User: The target is small ribosomal subunit protein bS6 from Levilactobacillus brevis.

Target sequence: METTKYEITYIIRPDLDDAAKTALVERFDKILTDNGAELINSKDWSKRRFAYEIGGFNEGIYHVITLNATDDKGLNEFDRLAKINDSILRHMIVKRED

Starting minibinder sequence: GPKPYKIVIIDENGDQSDLLFSSVDEFLEEAEEYRDYPAAYIAIFEDEDGYAVLALLKVGDGGVWFFARAKTEEEAEEIKEELEEIFSQ

Predicted complex (target, then binder):
């Protein structure tokens, strides 16, 4: 059974209060761990202004998760829920092969 | 072998397609195909494993992410400068 390292980057809308943002991050971390992933790290990289609007916003908070997983169950559920969450502007999931 | 350079294409439905490269030159050459799209964002991030260069282009309702891992800040700055040149216009 092979463990694969993944990195997820997602951009959070800038207008959430601190409690709502914390709850969002905790919710999406839990999606991964409930589906068997091991979180290595989950942290904000930065709040950055965009050169042009994304989702009606001129800035966003970049959050990055590094994790180990032996299958893609948590990744697929993360992806499904992130696609329909109005507080997540963009997300990507990449395999770490370095 | 290692493939630290990635282009992630996300279509209008949110479906992801990845292009992986072992060569920074091949990665940058492919990035040239997107020069008509100015980047919304290009930055360098540091973490426990080194440096990541991240660029995001909005393409219609989807997007294209450019992701490059580097072991030194100097390498990361060089890649960032190359991407800025490509996407500045």

Reply: Every structure and effect here comes from comparing computed models of the interface, not from measurement.

User: Which direction does binding move with Gln16Phe in the binder?

Reply: Downward, by prediction, so the start remains the incumbent, the best design so far. Gln16, on strand 2, hydrogen-bonds to the backbone of target Ile93. A phenylalanine side chain cannot do that, which may explain the drop, though the variant cannot be placed reliably on the target.

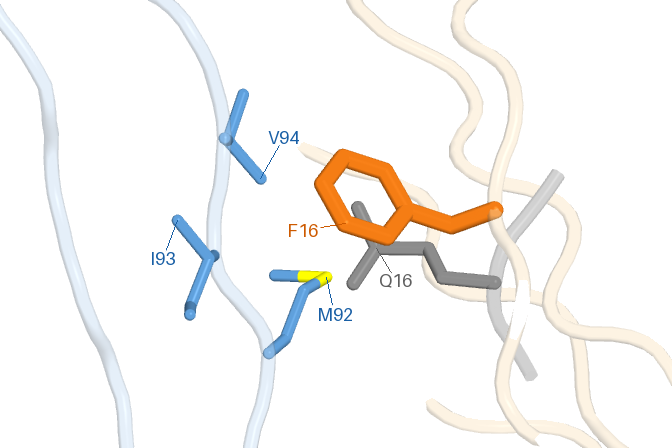
Gln16Phe beside target Met92, Ile93 and Val94, with the old side chain gray, the new one orange and target residues blue. Dashes in these pictures mark polar contacts in a single prediction; the text follows the consensus of the predictions, so the two can differ.

User: Is Lys6Glu harmful or helpful to the complex?

Reply: Harmful, in the model. Lys6, on strand 1, rests against target Val94 and hydrogen-bonds to the Lys95 backbone. The variant's pose is uncertain, but repulsion from nearby target Glu97 is a plausible cause.

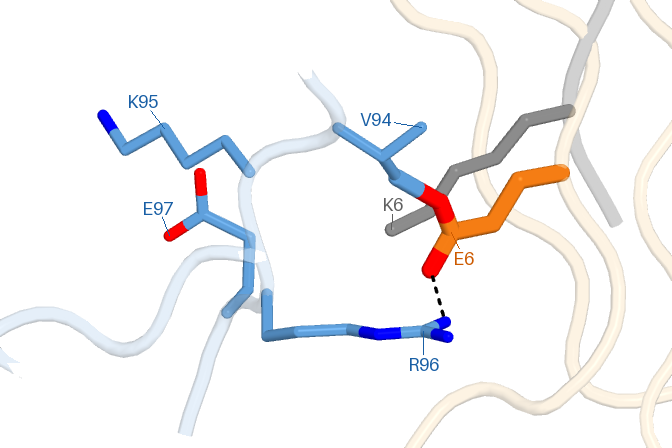
Lys6Glu with target Val94, Lys95, Arg96 and Glu97.

User: Phe45Ile would impair recognition of the target. True?

Reply: True, recognition is predicted to suffer. Phe45, on strand 3, lies against target Trp45 and Tyr62. Losing that aromatic contact may matter here, although no dependable pose shows what isoleucine does.

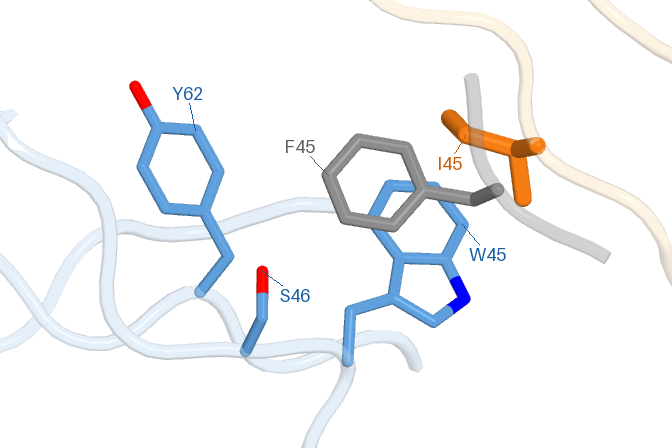
Phe45Ile with target Trp45, Ser46 and Tyr62.

User: Should I prioritize Leu56Ile when choosing binders to make?

Reply: No, predicted binding falls. Leu56, on strand 4, only grazes the target around Ile11, Ile54 and Arg90, and the variant's placement is unclear. The contacts do not explain the loss.

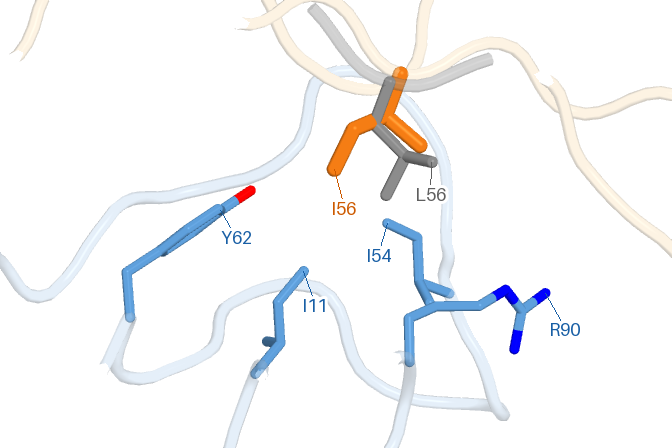
Leu56Ile with target Ile11, Ile54, Tyr62 and Arg90.

User: Which way does binding move with Gly63Asp?

Reply: Sharply upward in the prediction, and this variant becomes the incumbent. Gly63, on strand 5, has no lasting target contact, whereas aspartate sits against target Arg90 and forms a salt bridge with it. Binder Lys6 also gains a bridge to target Glu97. Giving Arg90 an oppositely charged partner probably drives the gain.

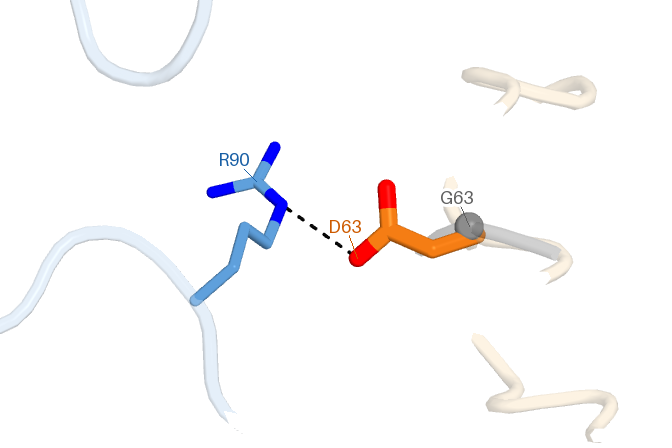
Gly63Asp with target Arg90.

User: Does Asn13Trp harm or help the complex?

Reply: Neither; it is modelled as roughly neutral and is not kept. Loop residue Asn13 only brushes target Lys83, and tryptophan finds no stable partner, so its large ring apparently goes unused. A new hydrogen bond from binder Tyr41 to target Arg48 brings no net benefit.

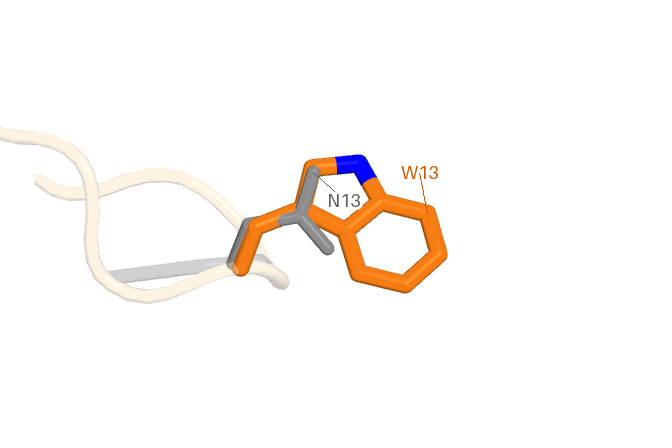
Asn13Trp, with no target residue close enough to draw.

User: Phe67Tyr would impair recognition. True?

Reply: Not true; predicted recognition improves, and the mutation joins the incumbent. Phe67, on strand 5, contacts target Glu7 and Val94. Tyrosine keeps both, adds Met92 and hydrogen-bonds to Glu7, while binder Lys6 loses its bridge to Glu97. A hydroxyl-bearing ring may suit this partly acidic, partly nonpolar patch, though the hydrogen bond need not be the cause.

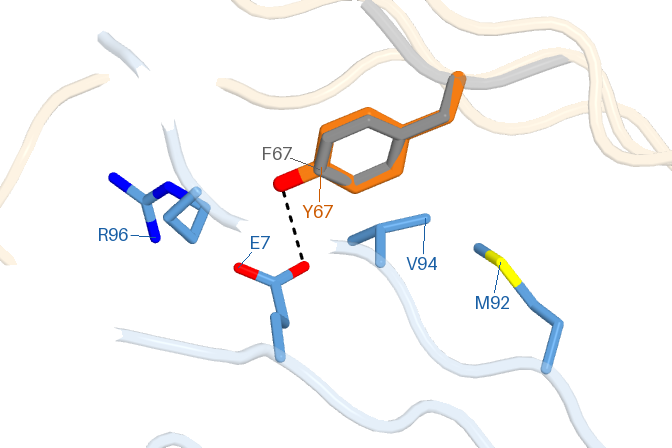
Phe67Tyr with target Glu7, Met92, Val94 and Arg96.

User: Should I prioritize Tyr41Asp?

Reply: Yes, computed binding rises, making this the new incumbent. Tyr41, on strand 3, leans on target Trp45, Arg48 and Tyr62. Aspartate gives up Trp45 but forms a salt bridge with Arg48 and a hydrogen bond to Tyr62. Binder Ile42 and Ala43 also engage Arg48, although Trp65 loses contact with target Arg90. A short acid seems to complement Arg48 better than a bulky ring.

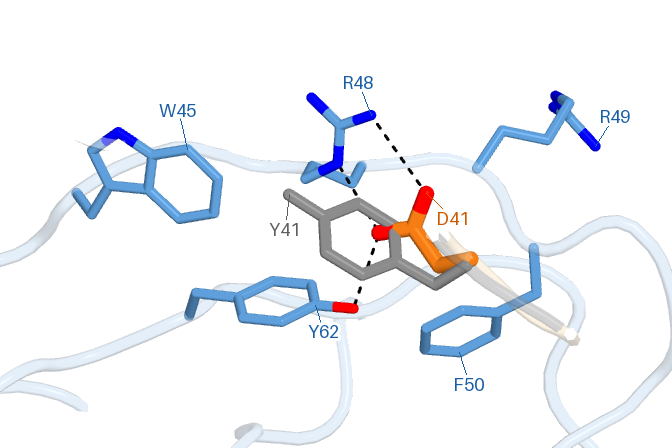
Tyr41Asp with target Trp45, Arg48 and Tyr62.

User: Where does binding go with Ala40Lys?

Reply: Steeply downward, by prediction. Ala40, on strand 3, pairs backbone to backbone with target Ala51, hydrogen-bonds to Tyr52, and nestles against Tyr52 and Ile54. Lysine merely rests on Ala51, and binder Pro38 loses Tyr52 too. Its positive charge may be unwelcome near target Arg90, disturbing the hold on this target loop.

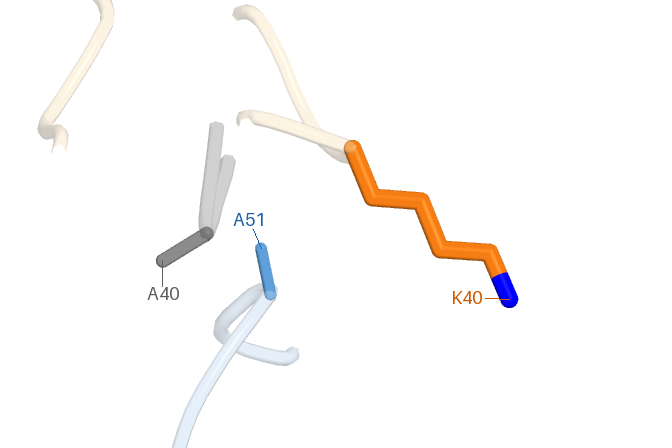
Ala40Lys with target Ala51, the old binder laid onto the new pose.

User: Is Lys58Pro harmful or helpful?

Reply: Neither, in the model, so the incumbent stays. Lys58, on strand 4, touches target Tyr52 and Ile54 and makes a backbone hydrogen bond to Tyr52. Proline retains only the packing against Tyr52, while binder Phe45 and Leu54 pick up contacts that may compensate.

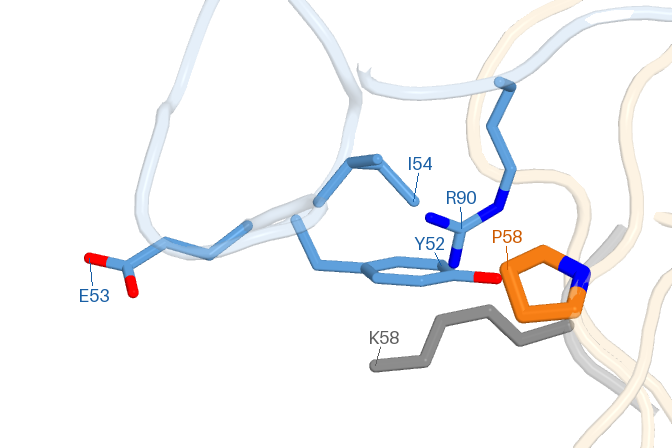
Lys58Pro with target Tyr52, Glu53, Ile54 and Arg90.

User: Ala43Leu would impair recognition. True?

Reply: Not true; recognition is expected to hold steady, and alanine stays. Ala43, on strand 3, contacts target Trp45 and Arg48, while leucine contacts Arg48 and Tyr62. Swapping one aromatic neighbor for another looks like an even trade.

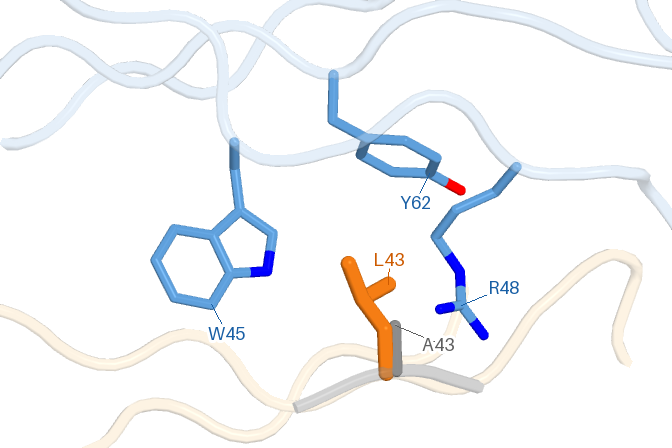
Ala43Leu with target Trp45, Arg48 and Tyr62.

User: Does Ala39Val deserve priority?

Reply: Not particularly; predicted binding is about the same. Either residue at this loop position only skims target Ala51 and Tyr52. Binder Pro38 and Ala40 lose their backbone hydrogen bonds to Tyr52, perhaps offset by Phe45 reaching target Arg48 and Tyr62.

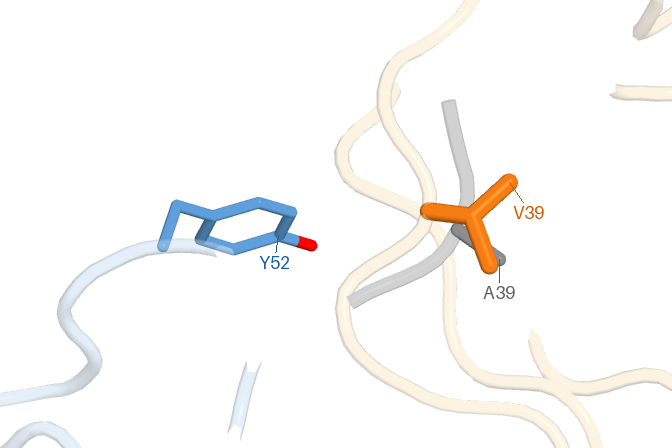
Ala39Val with target Tyr52.

User: Which direction does binding move with Ala40Trp?

Reply: Nowhere; the prediction stays flat and the incumbent stands. Tryptophan preserves alanine's backbone pairing with target Ala51 and its packing against Tyr52 and Ile54. It loses the hydrogen bond to Tyr52, but gains one to the Glu53 backbone and reaches Arg90. Since so large a residue fits, bulk alone is unlikely to explain the lysine result.

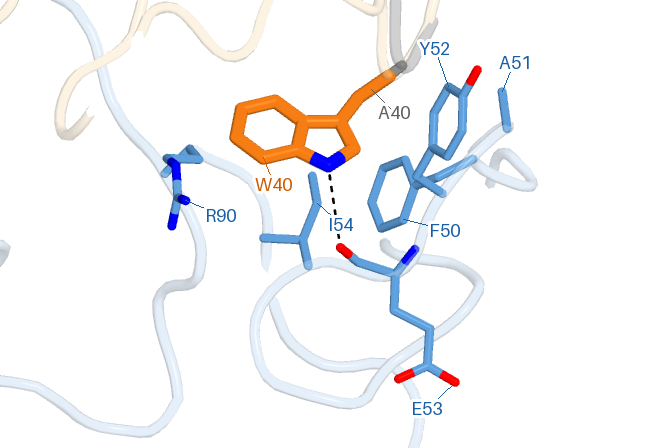
Ala40Trp with target Ala51, Tyr52, Glu53, Ile54 and Arg90.

User: Is Leu56Ser harmful or helpful to the complex?

Reply: Harmful, as modelled. In the incumbent, Leu56 sits against target Ile54. Serine instead hydrogen-bonds to target Arg90, and binder Lys58 also loses Ile54. The polar bond apparently cannot replace the nonpolar contact. With isoleucine also worse in the starting design, leucine's shape may matter too.

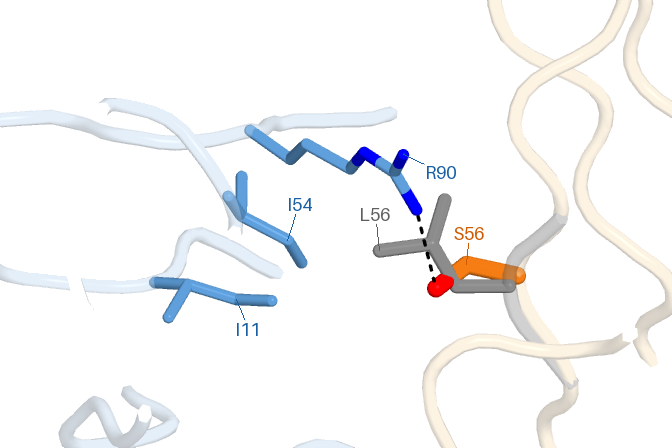
Leu56Ser with target Ile11, Ile54 and Arg90.

User: Tyr67Leu would impair recognition. True?

Reply: Not true; computed recognition stays steady, and tyrosine is retained. Leucine loses the hydrogen bond to target Glu7 and scarcely reaches Glu7, Met92 or Val94, so that bond appears dispensable. Gains elsewhere, including a salt bridge from binder Glu48 to target Lys43, may compensate. The local contacts do not explain why leucine matches tyrosine when phenylalanine falls short.

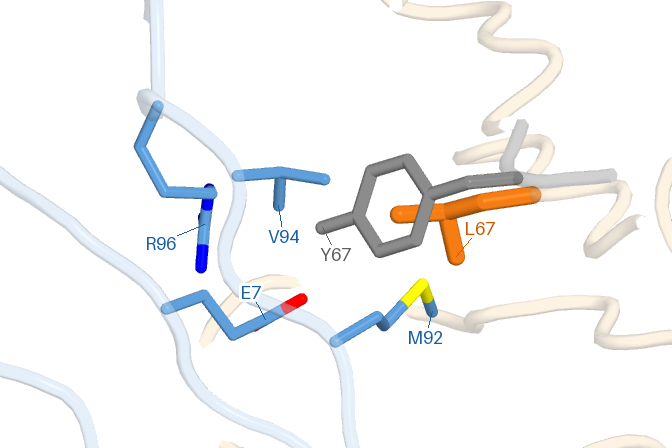
Tyr67Leu with target Glu7, Met92, Val94 and Arg96.

User: Should I prioritize Phe45Ile on the current incumbent?

Reply: There is no particular reason to; predicted binding is essentially unchanged. Both residues contact target Trp45 and Val64. The same mutation hurts the starting design, so the mutations carried since may make the interface less reliant on this ring.

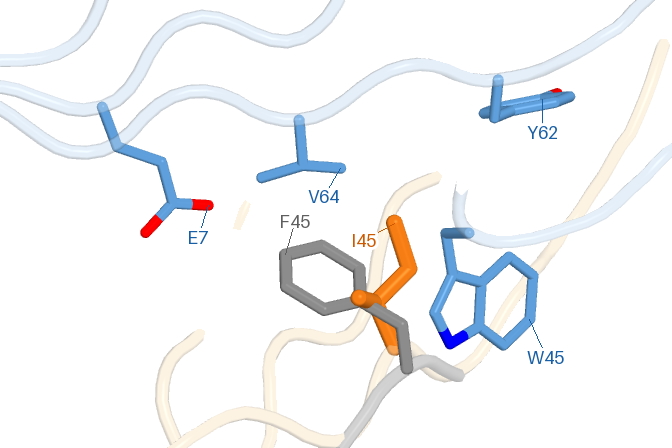
Phe45Ile with target Glu7, Trp45, Tyr62 and Val64.

User: Which way does binding go with Ala39Gly?

Reply: Downward, in the model. Ala39 lightly touches target Ala51 and Tyr52, and glycine only Ala51. The neighbors change more: binder Pro38 lets go of Tyr52, and Ala40 loses its backbone pairing with Ala51. Valine preserves that pairing, so glycine's flexibility may be loosening the loop.

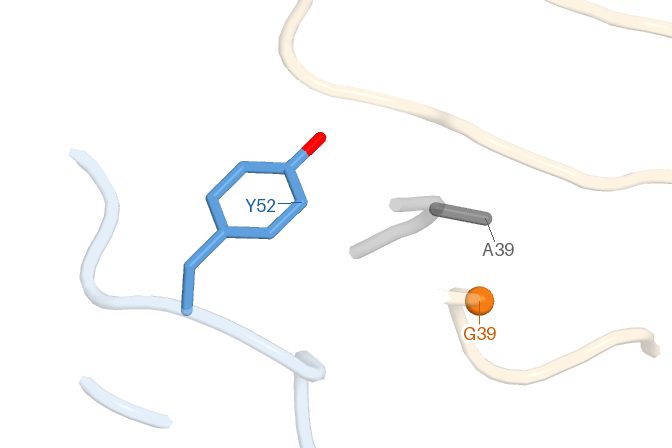
Ala39Gly with target Tyr52.

User: Does Gly14Asp harm or help?

Reply: Neither; it is predicted to be about neutral. Gly14, on strand 2, hardly meets target Lys83. Aspartate lies against it and adds a backbone hydrogen bond, but binder Asp15 loses its salt bridge to the same lysine. One interaction seems simply to replace another.

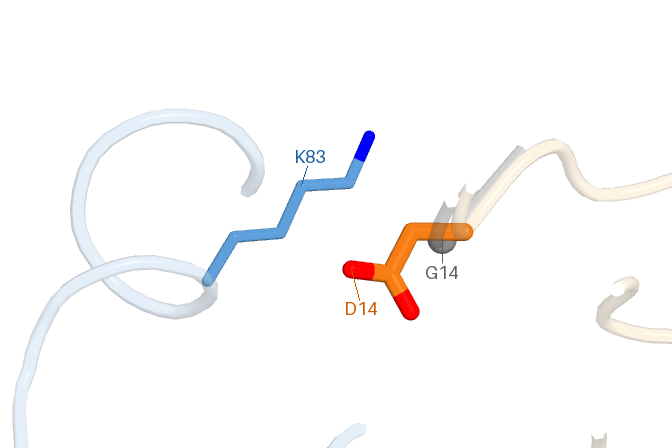
Gly14Asp with target Lys83.

User: Which design is best overall?

Reply: The incumbent carrying Gly63Asp, Phe67Tyr and Tyr41Asp. It is predicted to bind far better than the start, with a confidently modelled interface.

Final sequence: GPKPYKIVIIDENGDQSDLLFSSVDEFLEEAEEYRDYPAADIAIFEDEDGYAVLALLKVGDGDVWFYARAKTEEEAEEIKEELEEIFSQ

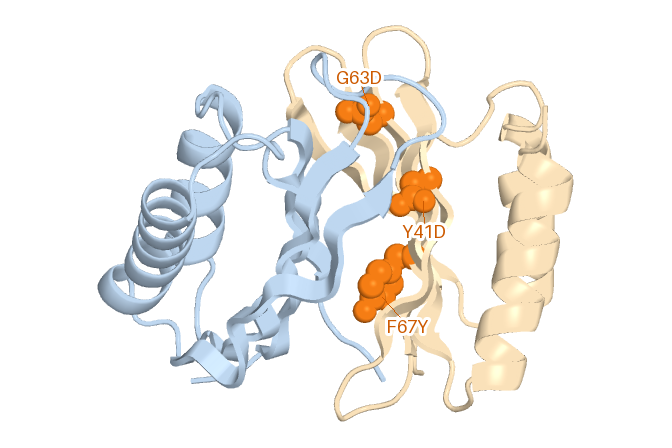
The final complex, with the target pale blue, the binder pale orange and side chains that differ from the start as orange spheres.

User: What does this target want from a binder?

Reply: The predictions favor short acids facing its arginines: binder Asp63 at target Arg90, and Asp41 at target Arg48 and Tyr62. At binder position 67, facing target Glu7, Met92 and Val94, they prefer tyrosine to phenylalanine, with leucine doing about as well as tyrosine.

They also favor preserving the backbone pairing between binder position 40 and target Ala51, which survives with alanine or tryptophan at 40 and alanine or valine at 39. Binder Leu56 suits target Ile54, and a hydrophobic residue at 45 suits target Trp45, phenylalanine being the safer choice. Binder Lys6 and Gln16, which bond to the target's backbone, look worth keeping.

The models argue against Lys40 above all, and against Gly39, Ser56, Ile56, Glu6 and Phe16 in the binder, the last three judged only in the starting design. Extra bulk at 13, 39, 40 or 43 brings no predicted gain.